# Substitutions in a nanobody designed against a DUF6036 domain-containing protein

The target was a DUF6036 domain-containing protein from a Candidatus Helarchaeota archaeon.

Target sequence: MEEIKQEFKQILKKMEKFDKEYKKKLLFLGLINKYLKKMKSGIIILGGFAVQFYLAGEYLTRDVDLACDNKDALNDLLFALNFEKIGRHYFLDELDLAIEIPSSSISRNQQGRLFTIDIEGYEIQMLGIEDIVIDRVNAFTHWQSLEDGRLAKELLFIHFEQIDWNYLETRARDEHTDSELQKMKEEIIKQREENED

Starting nanobody, numbered sequentially along the chain: QVQLQESGGGLVQAGGSLRLSCAASGNLSDAELVGWYRQAPGKERELVAGIMGDVILIYADSVKGRFTISRDNAKNTVYLQMNSLKPEDTAVYYCAVEELKDGGLLRSYQYWGQGTQVTVSS

A model of the two together, with the target as the first chain:
């Protein structure tokens, strides 16, 4: 545990050179991931922080949602770094960081679509854009979350050419949200045509 | 306005290596994201690897550990070193650059190269 504390102090100095707060959080999560890998575990970035990453700062959130298959090891690392746990959240004021671990795993289809982010030699995985979008569309369709519907449309607009539509539409049919996804897709196509022409 | 030209594609046997280059006519030092995409026949274009600013490298899981992206700012060129190539890596590879304005990371790609064919035989 003293090793991670010393390494944390070193990366705090590296963070001083970053121009964006989400980069500091990525580097911190990469440090945590390095020590989890020594225990044959790891974290995957989900939820709103992944949305913030894919929206390039157009969506601000303090919360970081992680999947981790060894929550006890992650808990011990976070406490060693002076995080305080309140309910389901781990807080560190120094980084303006709130962590939640809503899941122990992700599906095989999601695992096939992960990206590896390397920042300053630290690695961490993040859920792919299609799986982030479908989570937002599900929240809109099934929980009437208007904000998540707005976020889904923004993600689709910015990343329209990158999205694997066959996969996303299949997921939407499986989640019973395909009609809402199609409405969003048609709206986005119209918007992109008006902005391009 | 940035124009991009890919090179370095070709035919290679499985297990082999290729190095792709992307030469830009504009200044890449202002680019927020420089990325390599690929498109296999009948498939959607997919991100393979990206460099974001000076500190973040992004890799698709399918190529992590085999491909390395790098940039030479003096030559205004981005490289994709492709090792341990597999038949499923067969695709047209495109270089793309996102214009840097207010520091956004995940903007629409503004500029695309014409692509370079990579064919990996079994």
């Amino acid at each position: 545990m003293e090793e991670i504390k010393q390494e944390f102090k070193q990366i705090l100095k590296k963070m001083e050179k970053f121009d964006k707060e989400y980069k500091k959080k990525l580097l911190f999560l990469g440090l945590i991931n390095k020590y989890l890998k020594k225990m044959k575990s790891g974290i995957i970035i989900l939820g709103g922080f992944a949305v913030q990453f894919y929206l390039a700062g157009e969506y601000l959130t303090r919360d970081v949602d992680l999947a981790c298959d060894n929550k006890d090891a992650l808990n011990d690392l976070l406490f060693a770094l002076n995080f305080e746990k309140i309910g389901r959240h781990y807080f560190l004021d120094e980084l303006d960081l709130a962590i939640e671990i809503p899941s122990s795993s992700i599906s095989r289809n999601q695992q096939g679509r992960l990206f590896t982010i390397d920042i300053e030699g630290y690695e961490i995985q993040m859920l792919g854009i299609e799986d982030i979008v479908i989570d937002r569309v599900n929240a809109f369709t099934h929980w009437q979350s208007l904000e998540d519907g707005r976020l889904a449309k923004e993600l689709l607009f910015i990343h329209f050419e990158q999205i694997d539509w066959n996969y996303l539409e299949t997921r939407a049919r499986d989640e019973h949200t395909d009609s809402e996804l199609q409405k969003m897709k048609e709206e986005i196509i119209k918007q992109r045509e008006e902005n391009e022409d | 306005q940035v124009q991009l030209q890919e090179s370095g594609g070709g035919l290679v046997q499985a297990g082999g290596s290729l190095r792709l280059s992307c030469a830009a006519s504009g200044n890449l030092s202002d680019a927020e994201l420089v990325g390599w995409y690929r498109q296999a026949p009948g498939k959607e274009r997919e991100l393979v690897a990206g460099i974001m600013g000076d500190v973040i490298l992004i890799y698709a899981d399918s190529v992590k550990g085999r491909f390395t992206i790098s940039r030479d700012n003096a030559k205004n060129t981005v490289y994709l070193q492709m090792n341990s190539l597999k038949p499923e890596d067969t695709a047209v590879y495109y270089c793309a650059v996102e214009e840097l304005k207010d520091g956004g990371l995940l903007r629409s790609y503004q500029y695309w190269g014409q692509g370079t064919q990579v064919t990996v035989s079994s």

All structures and binding effects described here were predicted by computation, and none was measured.

## 1. Y59→H and L106→F

In the starting nanobody, the initial baseline, Y59 of CDR2 made a backbone-to-backbone hydrogen bond with target T116, while L106 of CDR3 had no stable contact. With Y59→H and L106→F, predicted binding was greatly reduced. The complex could not be modelled reliably, so neither substitution could be singled out.

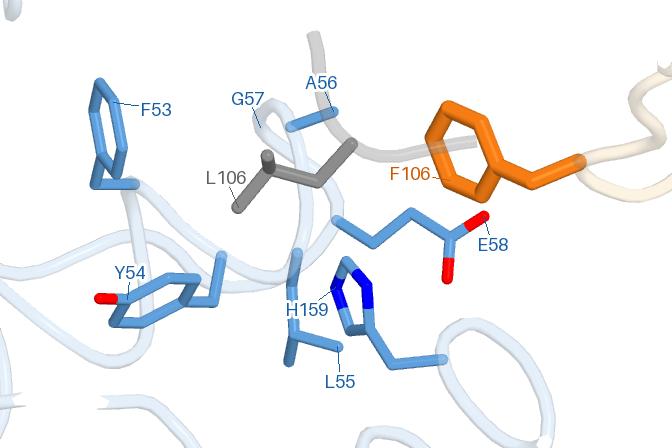
L106→F overlaid on the baseline pose near target L55, E58 and H159, with the old side chain in gray, the new one in orange and target residues in blue. Here and below, any dashes link polar atoms that lie close in one sampled model; a bond that most other predictions lack is treated as absent in the text.

## 2. L106→R

The unengaged L106 was replaced by arginine alone. The substitution was predicted to be roughly neutral and was not kept. R106 also found no lasting partner, which probably explains the lack of effect, although binder E32 and E44 now touched target A56 and D164, respectively.

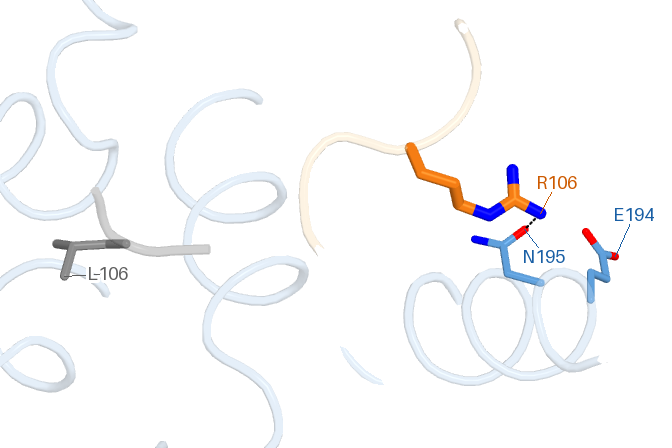
L106→R near target E194 and N195, with the baseline overlaid on the new pose.

## 3. L105→F and R107→K

Neither of these CDR3 positions had a persistent target contact. Predicted binding was essentially unchanged by L105→F with R107→K, and the baseline stood. F105 rested against target E154, K107 grazed target F157, and binder S108 reached target I158. Binder E44 came near the like-charged target D164, possibly offsetting these gains.

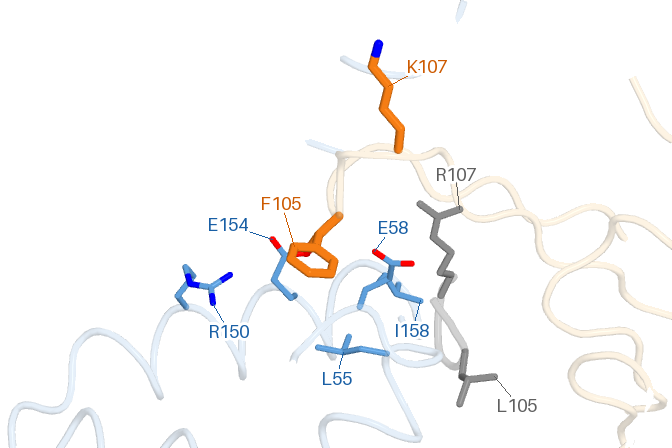
L105→F and R107→K near target L55, E58, E154 and I158, with the baseline overlaid on the new pose.

## 4. G104→R and L106→R

G104→R and L106→R placed positive charges at CDR3 positions that had not engaged the target. Predicted affinity was higher, and this design became the baseline.

R106 formed a salt bridge with target E154 and lay against target F157, while R104 only brushed target E58. Binder L105 gained packing on target L55 and a backbone hydrogen bond to E58, and binder M52 reached target Y22. Since L106→R alone had been neutral, G104→R appeared to matter in this pairing, perhaps by reshaping the loop or drawing it toward the target's glutamates.

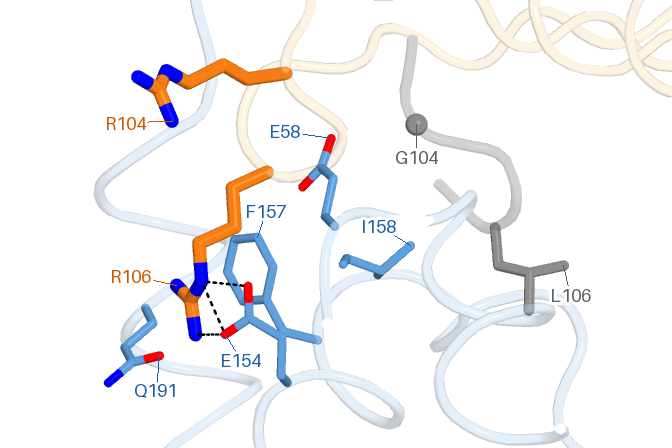
G104→R and L106→R near target E58, E154 and F157, with the previous baseline overlaid on the new pose.

## 5. G53→V

Binder G53, in CDR2, made no stable contact. G53→V was predicted to be strongly deleterious and was discarded. The valine gained no partner, and packing was lost between binder M52 and target Y22, binder V55 and target F18, and binder R106 and target E154. Glycine permits backbone angles that valine disfavors, so the CDR2 turn may have been distorted.

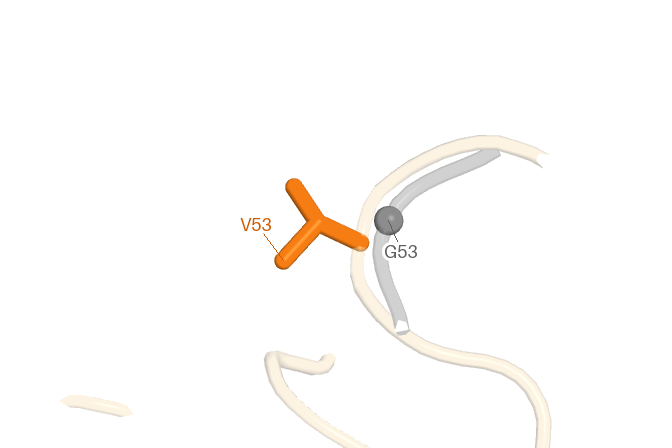
G53→V, with no target residue close enough to be drawn.

## 6. I58→L and E98→D

I58 of CDR2 sat against target F53 and F115, and E98 of CDR3 lightly touched target I158. The design carrying I58→L and E98→D had lower predicted affinity and was not retained. L58 kept target F53 but exchanged F115 for I117, and the shorter D98 lost contact. Binder L105 and R106 also came away from target E58 and F157, respectively. A poorer fit against the aromatic pair was plausible, but neither substitution was tested alone.

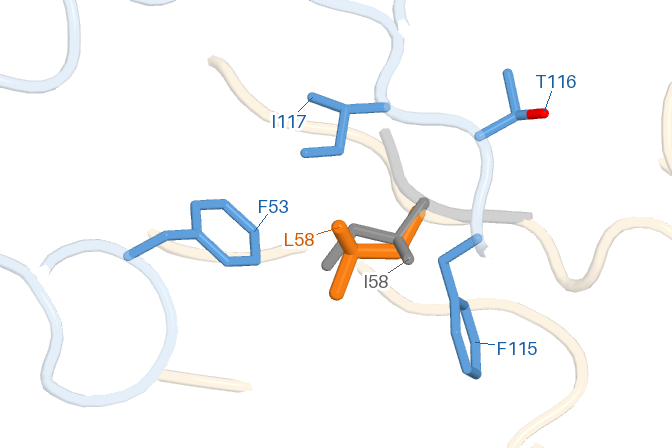
I58→L beside target F53, F115, T116 and I117.

## 7. L57→I

The backbone of L57, in CDR2, was hydrogen-bonded to that of target D118. Despite its conservative chemistry, L57→I greatly reduced predicted binding and was rejected. The backbone bond survived, but binder L105 lost its hydrogen bond to target E58, and binder R106 lost both the E154 salt bridge and its F157 packing. Local contacts did not explain these distant losses.

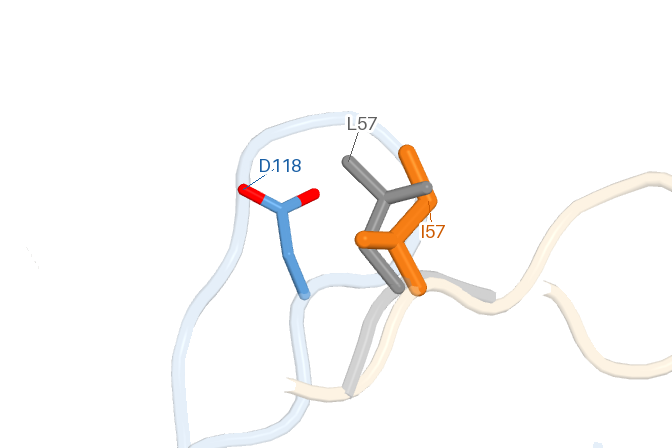
L57→I beside target D118.

## 8. L57→F, E98→Y and Q110→H

L57→F altered the residue paired with target D118. E98→Y and Q110→H altered CDR3 residues with only marginal contacts, E98 to target I158 and Q110 to target I158, E161, Q162 and R192. Together they were predicted to be deleterious, leaving the baseline in place.

F57 preserved the backbone bond. Y98 packed against target I158 and hydrogen-bonded to its backbone, while H110 contacted target E161 and hydrogen-bonded to Q162. However, binder L105 lost its bond to target E58 and binder R106 its packing on target E154. These losses may have outweighed the gains, although the responsible substitution was not isolated.

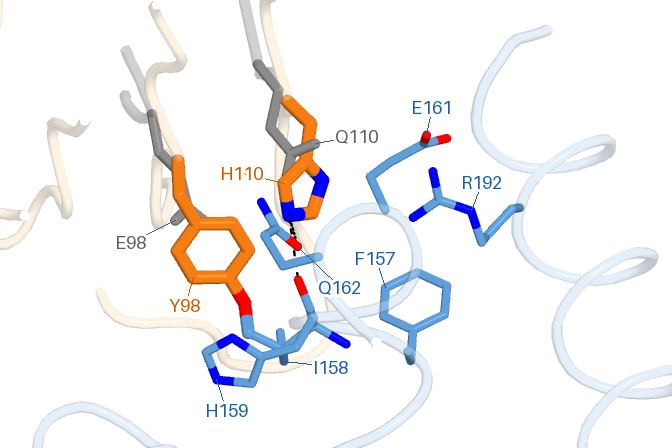
Q110→H and E98→Y near target I158, E161 and Q162.

## 9. L105→F

In the baseline, L105 nestled among target L55, A56, E58 and I158, with a backbone hydrogen bond to E58. Predicted affinity was lower after L105→F, which was not kept. F105 merely grazed target N195. Binder R106 moved from target E154 and F157 to L55 and E58, and binder R107 bonded to the backbone of target N195. The same substitution had been tolerated in design 3, so its cost here probably reflected disruption of contacts that leucine had since acquired.

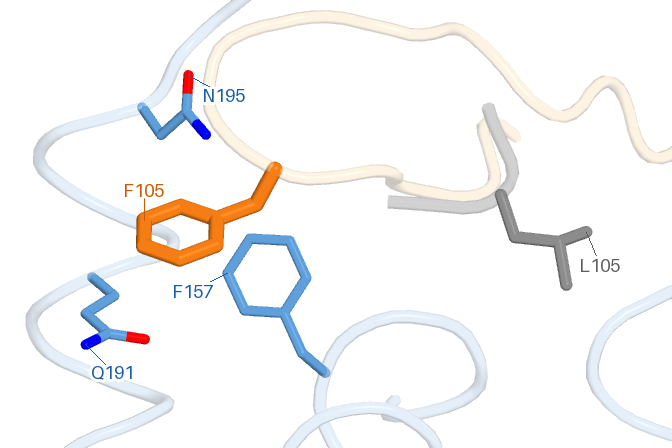
L105→F near target F157, Q191 and N195, with the baseline overlaid on the new pose.

## 10. Y59→W and R104→E

Y59→W enlarged the residue paired with target T116, and R104→E reversed a charge at the edge of target E58. Predicted binding was sharply reduced, and both were dropped. W59 kept the backbone bond and added packing on target D118, but E104 had no stable contact. Binder L105 lost its target L55 packing and E58 hydrogen bond, and binder M52 left target Y22. Repulsion from E58 may have displaced CDR3, though the tryptophan could also have contributed.

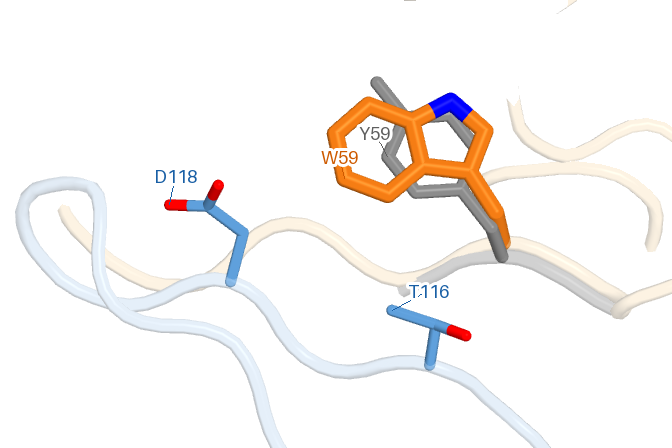
Y59→W beside target T116 and D118.

## 11. Y59→L, K101→Y and Y109→F

Y59 paired with target T116, while in CDR3, K101 had no stable contact and Y109 lay against target D197. The combination of Y59→L, K101→Y and Y109→F was predicted to be highly deleterious and was set aside. No dependable binding geometry emerged. As in designs 1 and 10, replacement of Y59 accompanied a large predicted loss, but other substitutions confounded the comparison.

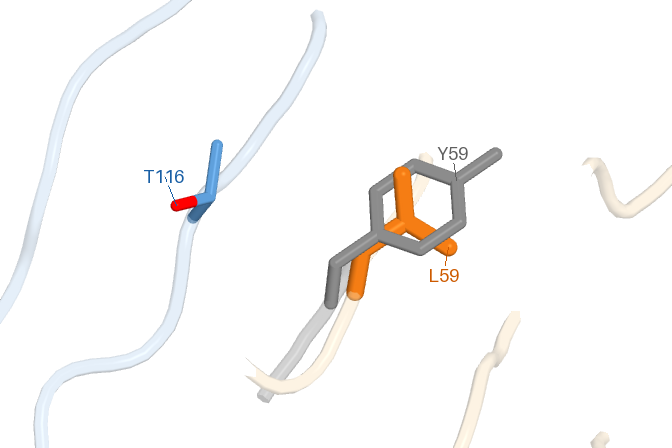
Y59→L beside target T116.

## 12. V55→F, L105→D and R106→N

V55 of CDR2 contacted target F18 and I119, L105 occupied the patch around target L55, and R106 engaged target E154 and F157. With V55→F, L105→D and R106→N, predicted affinity was much lower, so the baseline remained.

F55 retained only target F18, D105 disengaged, and N106 scarcely reached target E154. A new salt bridge from binder R45 to target E161 did not compensate. Making CDR3 less hydrophobic and more negative probably suited this partly nonpolar, glutamate-bearing surface poorly, although V55→F may have shared the cost.

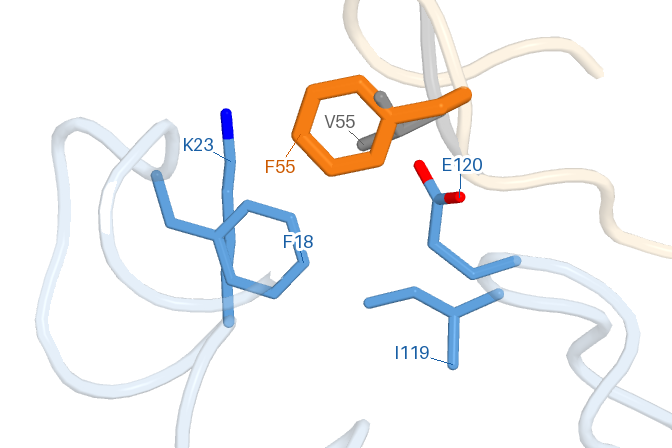
V55→F near target F18, K23, I119 and E120.

## 13. Q110→T

Q110 made glancing contacts with target I158, E161, Q162 and R192. Q110→T improved predicted binding and was carried forward into the baseline. T110 touched only target E161 and Q162, still lightly, so the contacts offered no clear explanation. A shorter, less flexible polar side chain may have been easier to accommodate there.

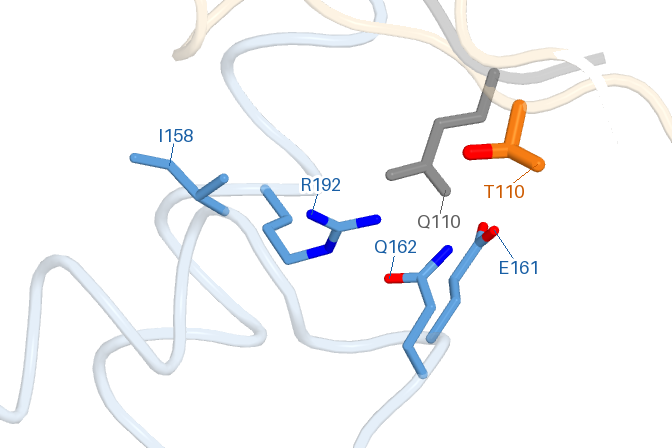
Q110→T near target I158, E161, Q162 and R192.

## 14. K101→L

K101 had no lasting target contact. K101→L was predicted to be deleterious and was not adopted. The leucine likewise touched nothing consistently. Binder M52, E98 and R106 gained contacts with target A56, H159 and E58, respectively, but L105 left target L55 and I158, and R106 left target F157. The effect was presumably indirect, through loop shape or the loss of positive charge.

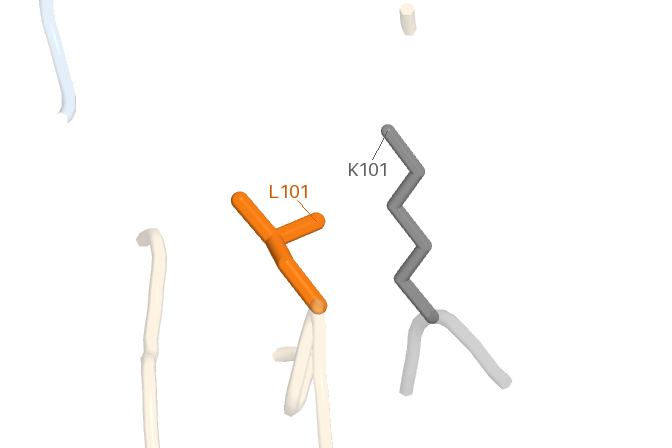
K101→L, with no target residue close enough to be drawn.

## 15. L57→G

L57→G removed the side chain from the residue paired with target D118. Predicted affinity was far lower, and leucine was kept. The backbone bond again persisted, while binder V55 shifted from target K23 to I119 and binder R106 lost target F157. Glycine, isoleucine and phenylalanine had all preserved this bond in designs with reduced predicted binding, suggesting that leucine helped to shape CDR2 in a way the contacts did not reveal.

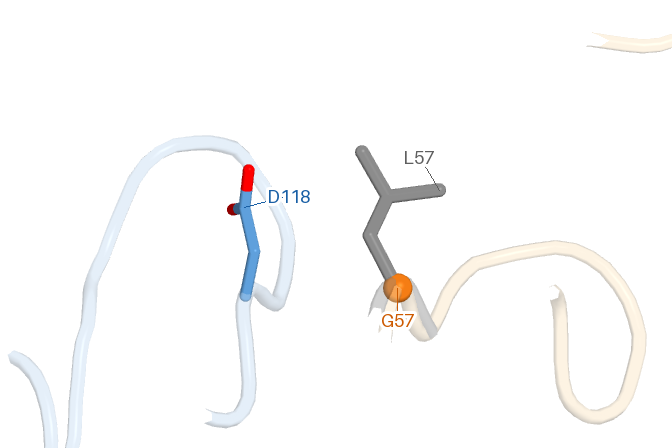
L57→G beside target D118.

## 16. I56→L, Y59→F and R106→V

I56 of CDR2 packed against target K23, F53 and I119, and Y59 paired with target T116. R106 now contacted target E154, F157, I158, Q191 and N195, including the E154 salt bridge. Combining I56→L, Y59→F and R106→V severely reduced predicted binding, and none was retained. No reliable complex was obtained. Valine could not supply the salt bridge, but either CDR2 substitution might also have been responsible.

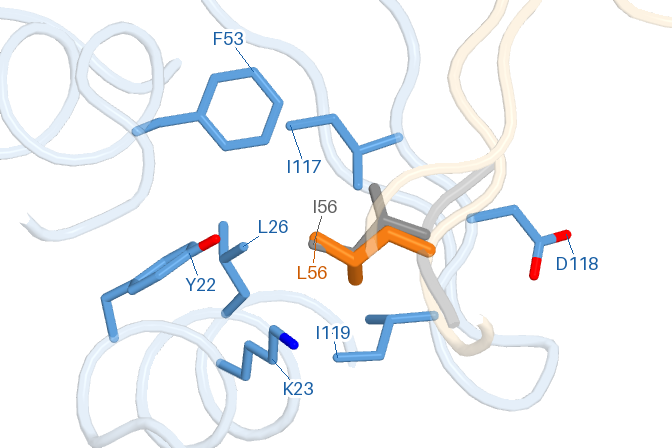
I56→L near target K23, L26, F53, I117 and I119.

## 17. M52→W, D54→G and E98→L

In CDR2, M52 rested on target F53 and D54 had no stable contact, while E98 of CDR3 skimmed target I158. M52→W, D54→G and E98→L were jointly predicted to be beneficial and were carried forward.

W52 packed against target F53, Y54, A56 and H159 and hydrogen-bonded to Y22 and the F53 backbone. G54 remained unengaged, and L98 lightly touched target I158, H159 and Q162. Binder L100 gained target I158, whereas L105 lost L55 and I158, and binder I56 left target K23. The large tryptophan ring plausibly suited this aromatic patch, but its contribution was not separated from the removal of two acidic side chains.

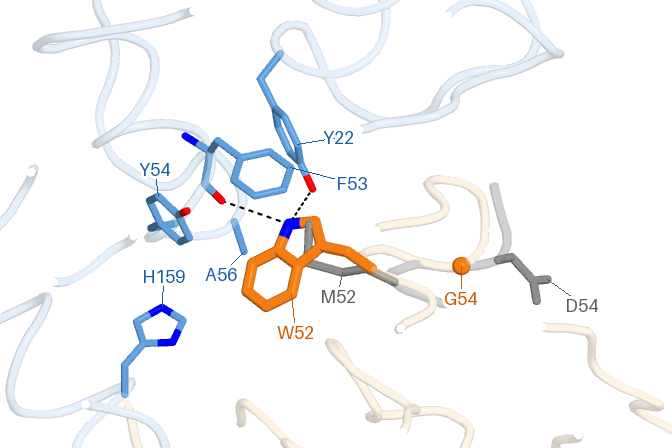
M52→W and D54→G near target Y22, F53, Y54, A56 and H159.

## Final design and preferences of the target

Design 17 was the best overall. It carried M52→W, D54→G, E98→L, G104→R, L106→R and Q110→T, had a confidently modelled interface, and showed much higher predicted affinity than the starting nanobody.

Final sequence: QVQLQESGGGLVQAGGSLRLSCAASGNLSDAELVGWYRQAPGKERELVAGIWGGVILIYADSVKGRFTISRDNAKNTVYLQMNSLKPEDTAVYYCAVLELKDGRLRRSYTYWGQGTQVTVSS

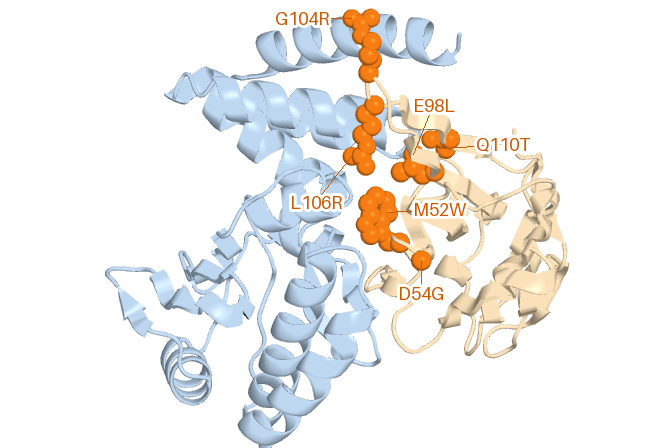
The final complex, with the target in pale blue, the binder in pale orange and the substituted side chains as orange spheres.

The predictions favored an interface centered on CDR2. The backbones of binder L57 and Y59 paired with the target strand at D118 and T116, while hydrophobic V55, I56 and I58 covered target F18, L26, F53, F115, I117 and I119. The best design added a large aromatic residue at position 52, reaching from target Y22 to H159. In the framework, L47 packed on target F115 and K64 formed a salt bridge with target E123.

In CDR3, the predictions favored arginine at 104 and 106 together, retention of K101, leucine over phenylalanine at 105 once those arginines were present, and a small polar threonine at 110 beside target E161 and Q162. Individual contacts in this loop were less dependable, since R106 ended against target L55 and E58, near the like-charged K20, without its earlier salt bridge.

The predictions most clearly disfavored valine in place of binder G53 and replacement of L57. Substituting Y59 or I58, or placing acidic residues at 104 or 105, also accompanied reduced predicted binding, although only in combination with other substitutions.